# Designing a minibinder against a TipAS domain

A tryptophan set in a loop is the most distinctive residue of this site, which also takes in nearby helices bearing methionines, tyrosines and an arginine. The target is a TipAS antibiotic-recognition domain-containing protein from Mycolicibacterium, and the binder is a helical minibinder of 81 residues. All structures and effects on binding described here are computed, and none is measured.

Target sequence: MLESSDANPGVPTVNASEAITLYLEHYPGRNDAEFLARYGADHTPAAEQLVRELLAEAMTVQPDWTRMSLNDAGDHVQSVMHERHPELSAEALASIGNYYTYLMR

Starting binder: SKELMEFLKRRLAELRSNSGFTVEELEEMLEEVEGLKEEIEQDEENIDELEVAYNRVIPTIYKDAQLARKAAREAAEAAGQ

Predicted complex (target, then binder):
């Protein structure tokens, strides 16, 4: 319940859903300039690390490939990530699904 | 480089900690990681591409193993074994 992000209202807090969505906005293209503009030099490394950790976790999800198409697997990954991280928005989950299906295509 | 090795070590430790993988699957992952290490040392400054390559290796090995076990099971059933 208590959000650690409110300890200093003048310091931007990295929201995972926003960071993932922005990081992946043009994927498979990069979005470095907009990401840096949003988080600044001081906070971009932490925001990138948060995104990379969540994407790496998504890639560890193990769909049943004997029964799932690629798109089914992408949907399954979204469901598992939502269950594990209920705070993730639908937009972030869709971005994660697109990341997964692109890599596994 | 040292950054690549630390990243790979961290990911392998996470897989071991959360693992439902067999020893055979982990060994295949390590072999793929070693092969990627050789290729990626040429592009060391591009850490994002390294991470993407790593993120693909493990689930691809899992997918291939799953399908191979299914194929082996179906072949054994067809042979009456």
């Amino acid at each position: 319940m208590l959000e650690s992000s409110d300890a200093n209202p003048g310091v931007p807090t990295v929201n995972a859903s926003e960071a993932i969505t922005l990081y992946l906005e043009h994927y498979p293209g990069r979005n470095d300039a907009e990401f840096l503009a949003r988080y600044g030099a001081d906070h971009t490394p932490a925001a990138e690390q948060l995104v990379r950790e969540l994407l790496a976790e998504a890639m560890t999800v193990q769909p049943d490939w004997t029964r799932m198409s690629l798109n089914d697997a992408g949907d399954h990954v979204q469901s598992v990530m939502h269950e594990r991280h209920p705070e993730l928005s639908a937009e972030a989950l869709a971005s994660i699904g697109n990341y997964y299906t692109y890599l596994m295509r | 480089s040292k950054e690549l090795m630390e990243f790979l070590k961290r990911r392998l430790a996470e897989l071991r900690s959360n693992s439902g993988f067999t020893v055979e699957e982990l060994e295949e992952m390590l072999e793929e990681v070693e092969g990627l290490k050789e290729e990626i040392e040429q592009d060391e400054e591009n850490i994002d591409e390294l991470e993407v390559a790593y993120n693909r290796v493990i689930p691809t090995i899992y997918k291939d193993a799953q399908l191979a076990r299914k194929a082996a099971r179906e072949a054994a059933e067809a042979a009456g074994q």

The starting binder meets the target along its third helix. At one end, binder Asp48 and Glu51 form salt bridges with target Arg52. In the middle, binder Asn55, Arg56 and Pro59 lie against a helical patch that includes target Met59, Leu103 and Met104. Farther along, binder Tyr62, Lys63, Gln66, Leu67 and Lys70 gather around the loop carrying target Trp65. Each design makes one replacement in the best design so far.

## The helical patch and its edge

Given Asn55Leu, the variant is expected to far surpass the starting design in binding the target. Binder Asn55 packs against target Ala56 and Met59 and hydrogen-bonds to Tyr99. Leucine keeps the packing and gives up the hydrogen bond, which suggests that this largely nonpolar spot suits a hydrocarbon better than an amide.

The neighbours adjust too. Binder Arg16 and Arg56 gain hydrogen bonds to the backbone of target Arg105 and Leu103, respectively. Binder Glu51 stops packing on target Arg52, binder Pro59 eases off target Met59, and binder Gln66 loses its bond to the target's Thr66 backbone. Asn55Leu is carried forward.

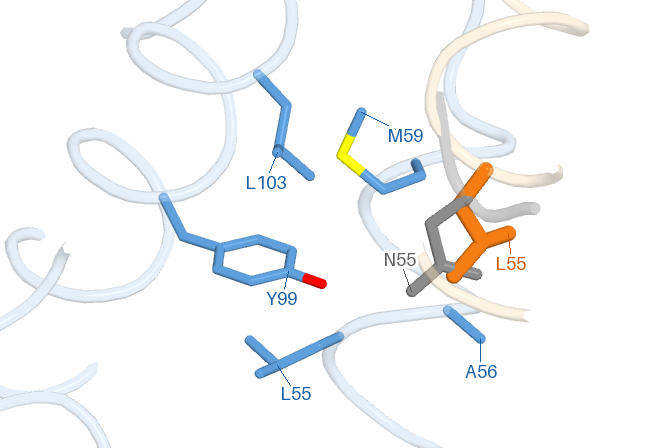
Asn55Leu near target Leu55, Ala56, Met59, Tyr99 and Leu103, with the old side chain in gray, the new one in orange and target residues in blue. The close-ups each come from a single predicted structure, whose polar contacts are dashed; the discussion ignores those that don't recur across predictions.

Against the best design so far, the Arg16Asn variant roughly ties on predicted affinity. Binder Arg16 reaches from helix 1 to hydrogen-bond with the backbone of target Leu103 and Arg105, whereas the shorter asparagine makes no lasting contact. Those bonds therefore seem dispensable. Without a gain, the design keeps arginine.

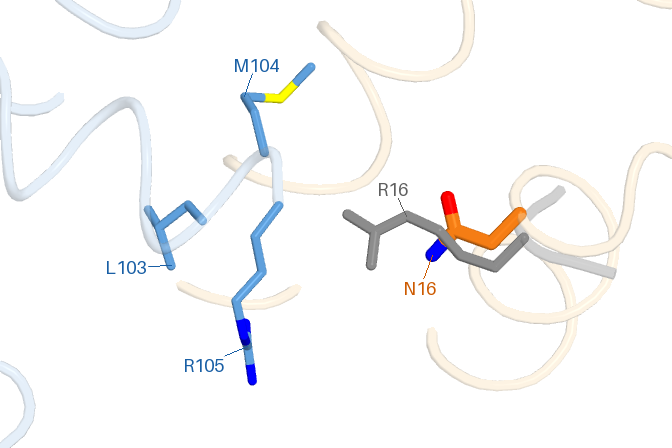
Arg16Asn with target Leu103, Met104 and Arg105.

For Arg16Phe, predicted binding to the target is much lower. Phenylalanine loses the same backbone bonds and makes no stable contact of its own. Since asparagine gives up those bonds at no evident cost, the contacts do not explain this drop. A large nonpolar ring may simply be a poor fit at this position in the binder.

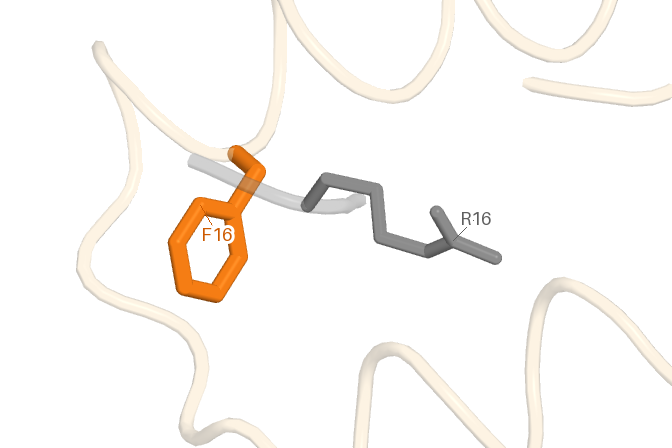
Arg16Phe, with the old binder laid onto the new pose and no target residue close enough to draw.

In the Arg56Phe variant, the binder's modelled hold on the target is much weaker. Binder Arg56 packs on target Leu103 and hydrogen-bonds to its backbone, despite lying near the like charge of target Arg105. Phenylalanine removes that repulsion and keeps the packing, but cannot donate a hydrogen bond.

Binder Arg16 also loses its backbone bonds, while binder Tyr62 and Gln66 gain contacts with target Pro63 and Thr66, respectively. A plausible reading is that the edge of the patch needs a side chain offering both a carbon stem and a polar tip, so Arg56 stays.

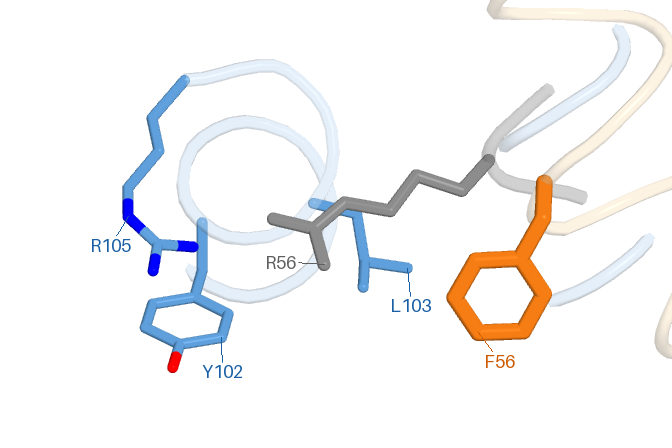
Arg56Phe beside target Tyr102, Leu103 and Arg105.

## The tryptophan loop, Arg52 and the surface between

Under the Gln66Leu replacement, interaction with the target is predicted to be strongly disfavoured. Binder Gln66 packs on target Asp64 and Trp65 and hydrogen-bonds to the backbone of Pro63 and Trp65. With leucine, the binder can no longer be placed reliably on the target. Loops often leave backbone groups free to pair, and an amide can satisfy them where a hydrocarbon cannot.

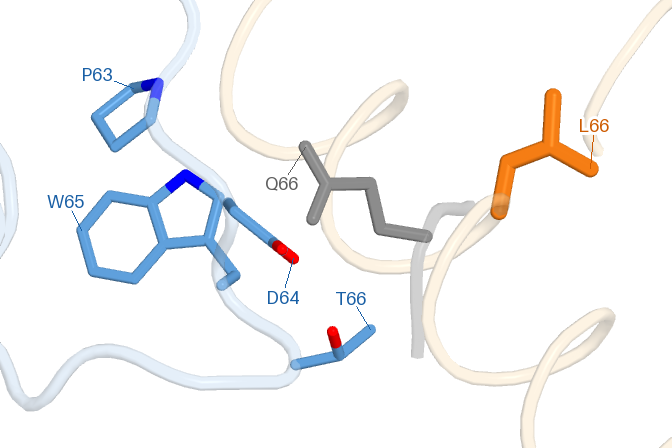
Gln66Leu, laid onto the earlier design's pose, with target Pro63, Asp64, Trp65 and Thr66.

Comparing Glu51Leu with the best design so far, the computed advantage in binding lies heavily with the latter. Binder Glu51 forms a salt bridge with target Arg52. Leucine has no charge to offer the arginine, and the position of the whole binder becomes uncertain. The ion pair may help fix this end of the helix.

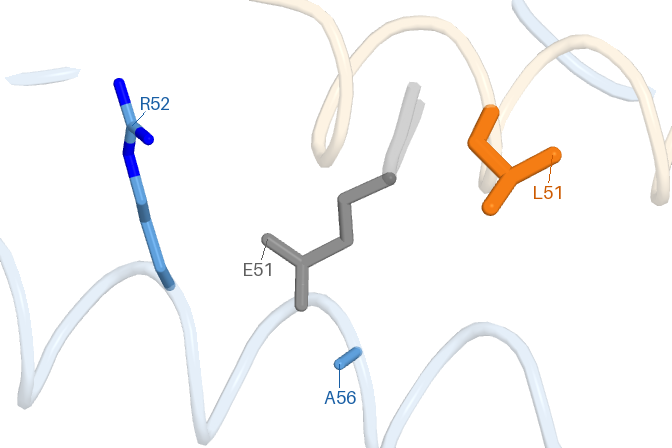
Glu51Leu next to target Arg52 and Ala56.

Given Lys70Arg, the variant is expected to roughly equal the best design so far in binding. Binder Lys70 rests against target Thr66, and arginine does the same while adding a hydrogen bond to that residue's backbone. The two long, positive side chains appear interchangeable, and the extra bond brings no clear benefit. Lysine is retained.

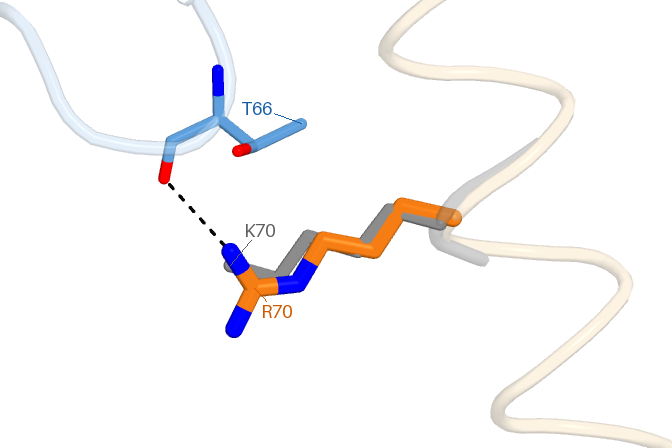
Lys70Arg alongside target Thr66.

Against the best design so far, the Thr60Val variant loses on predicted affinity. Binder Thr60 only grazes target Met104, while valine, with a methyl in place of the hydroxyl, packs against it. Closer nonpolar contact would normally seem helpful, so the contacts leave this loss unexplained. The design keeps threonine.

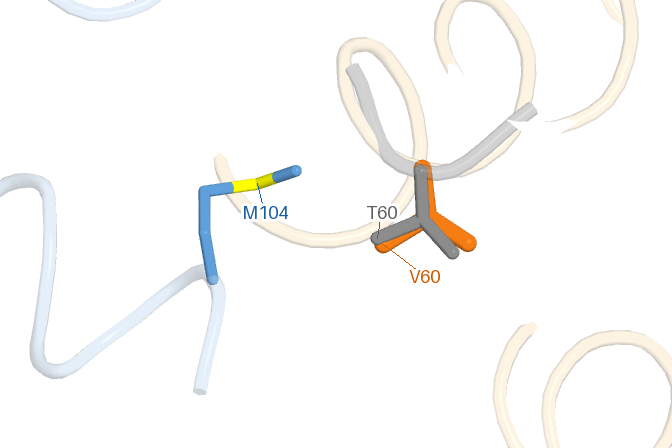
Thr60Val near target Met104.

For Leu67Glu, computed binding is far lower. Binder Leu67 packs on target Trp65 and Thr66, but glutamate only brushes the tryptophan. The binder shifts on the target, with its Pro59 regaining contact with target Met59 and its Arg16 losing its backbone bonds. Leucine probably provides a nonpolar cover for the indole ring that a water-seeking carboxylate cannot.

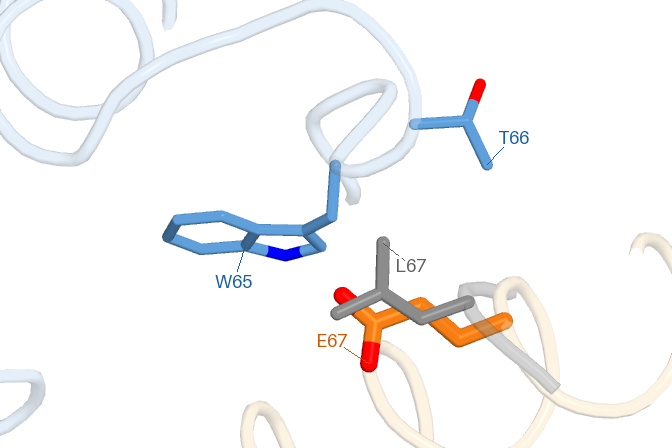
Leu67Glu with target Trp65 and Thr66.

In the Gln66Met variant, the predicted grip on the target is far weaker, and no dependable bound arrangement emerges. Methionine is unbranched and similar in length to glutamine, yet cannot reproduce its hydrogen bonds to the backbone of target Pro63 and Trp65. Taken with the leucine result, this points to the amide, more than size or shape, as what binder position 66 needs.

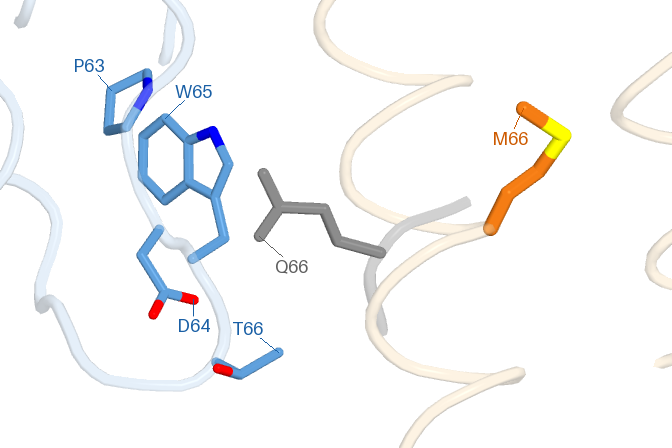
Gln66Met, superimposed on the earlier design's pose, beside target Pro63, Asp64, Trp65 and Thr66.

Under Glu51Asp, the interaction is expected to be heavily disfavoured. Aspartate keeps the negative charge that binder Glu51 presents to target Arg52, but is one methylene shorter, and the binder's placement is again in doubt. With leucine also faring badly, the likely requirement is charge and reach together. Aspartate's lower preference for helices may contribute.

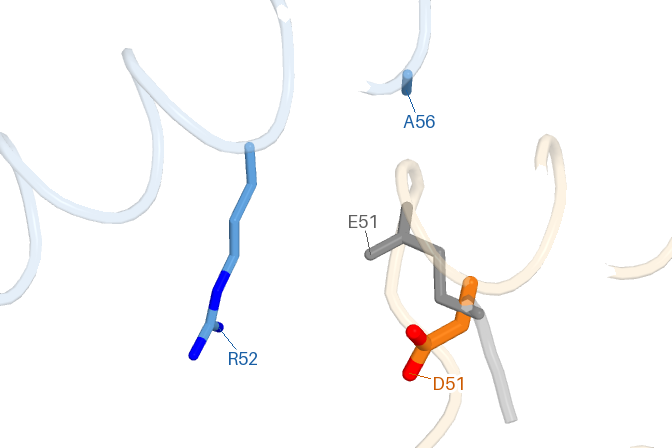
Glu51Asp near target Arg52 and Ala56.

Between Lys63Asn and the best design so far, predicted binding gives a large advantage to the latter. Binder Lys63 packs against target Trp65, whereas the asparagine variant has no trustworthy bound structure. Lysine's methylene chain can lie along an aromatic ring, and its charge can interact favourably with one. Asparagine lacks both, so either could be responsible.

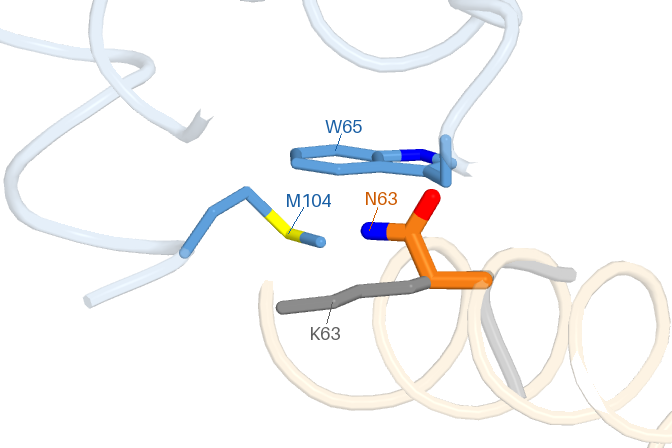
Lys63Asn, laid onto the earlier design's pose, with target Trp65 and Met104.

## Along the length of helix 3

Given Tyr62Arg, the variant is expected to surpass the best design so far in binding the target. Binder Tyr62 hydrogen-bonds to target Gln62 and packs on both that residue and Trp65. Arginine keeps only the packing on the glutamine, so the contacts do not account for the gain. Its positive charge might suit a target that is acidic overall, though that is conjecture. Tyr62Arg joins Asn55Leu in the design.

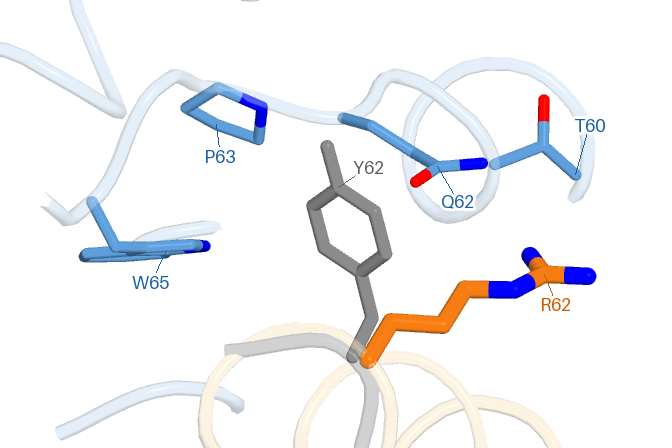
Tyr62Arg among target Thr60, Gln62, Pro63 and Trp65.

Against this updated design, the Ile47Tyr variant about ties on computed affinity. Neither isoleucine nor tyrosine at binder position 47 makes a sustained contact with the target. The position seems to lie outside the interface, where a larger ring has nothing to engage, and isoleucine stays.

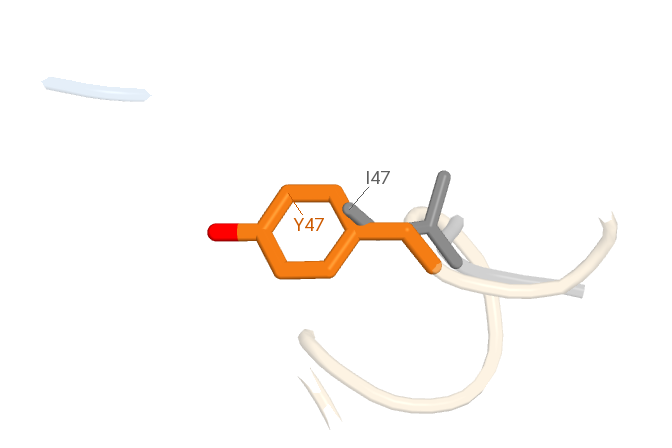
Ile47Tyr, with no target residue near enough to draw.

For Lys70Glu, predicted binding is sharply lower. Binder Lys70 packs on target Thr66, and reversing its charge leaves the docking of the binder unresolved. Target Asp64 sits in the same loop and could repel a glutamate. That inference also fits the tolerance for arginine, which keeps the position positive.

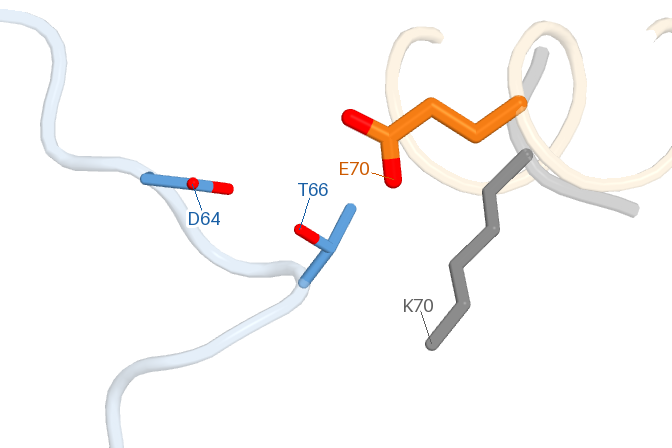
Lys70Glu, overlaid on the earlier design's pose, with target Asp64 and Thr66.

In the Pro59Leu variant, the binder's modelled hold on the target is stronger. Binder Pro59 packs on target Met59 and Met104, while leucine reaches Tyr100, Leu103 and Met104. It probably fills this nonpolar patch better, and it also restores a backbone NH that proline denies to the helix.

Nearby contacts rearrange. Binder Asp48 and Val52 now pack on target Gly29 and Pro28, respectively, binder Leu55 trades target Ala56 for Leu103, and binder Arg62 stops packing on target Gln62. The benefit could come from the side chain, a more regular helix or both. Pro59Leu is carried forward.

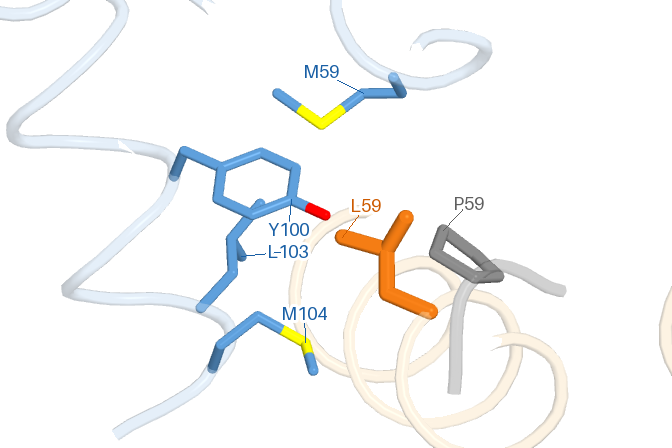
Pro59Leu with target Met59, Tyr100, Leu103 and Met104.

Under Ala78Glu, interaction with the target is predicted to be essentially unaffected. Binder position 78 lies near the end of helix 3, and neither residue there is in steady touch with the target. The added charge presumably faces solvent, and alanine is kept.

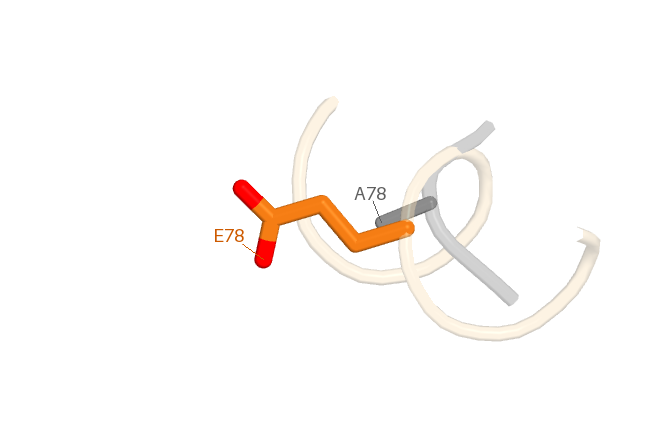
Ala78Glu, with no target residue close enough to show.

## The whole interface

The best design overall combines Asn55Leu, Tyr62Arg and Pro59Leu. It is predicted to bind far better than the starting design, and its interface is modelled with confidence.

Final binder: SKELMEFLKRRLAELRSNSGFTVEELEEMLEEVEGLKEEIEQDEENIDELEVAYLRVILTIRKDAQLARKAAREAAEAAGQ

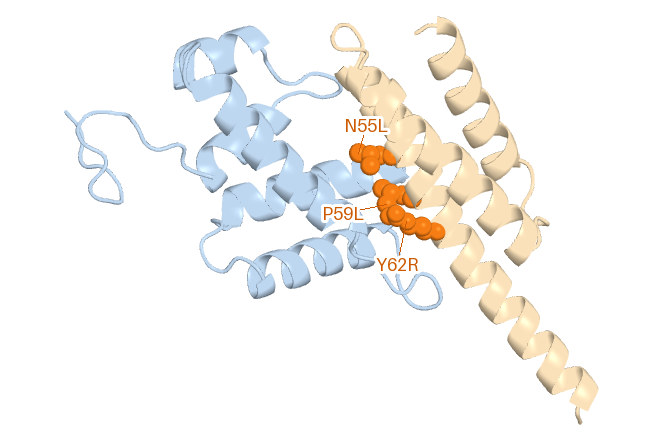
The final complex, with the target in pale blue, the binder in pale orange and the side chains that differ from the start as orange spheres.

In the middle of the interface, the predictions favor leucines at binder positions 55 and 59, covering target Met59, Tyr100, Leu103 and Met104, in preference to asparagine and proline. Nonpolar replacements do not help everywhere, however: valine at binder position 60 and phenylalanine at 16 or 56 are all disfavoured. Binder Arg56 suits the edge, where it packs on target Leu103 and, in the final design, hydrogen-bonds to the backbone of Tyr102.

Around target Trp65, the predictions favor a long lysine at binder position 63, a glutamine at 66 to pair with the loop's backbone, a nonpolar leucine at 67, and lysine or arginine at 70. Arginine is preferred to tyrosine at binder position 62, where it ends up bonding to the backbone of target Met59. Avoid shortening 63 to asparagine, removing the amide at 66, or placing glutamate at 67 or 70.

At the other end, target Arg52 pairs with binder Glu51 and with Asp48, which also bridges to target Arg30 but is untested by replacement. Here the predictions favor the full length and charge of glutamate at binder position 51, with neither leucine nor aspartate able to stand in for it.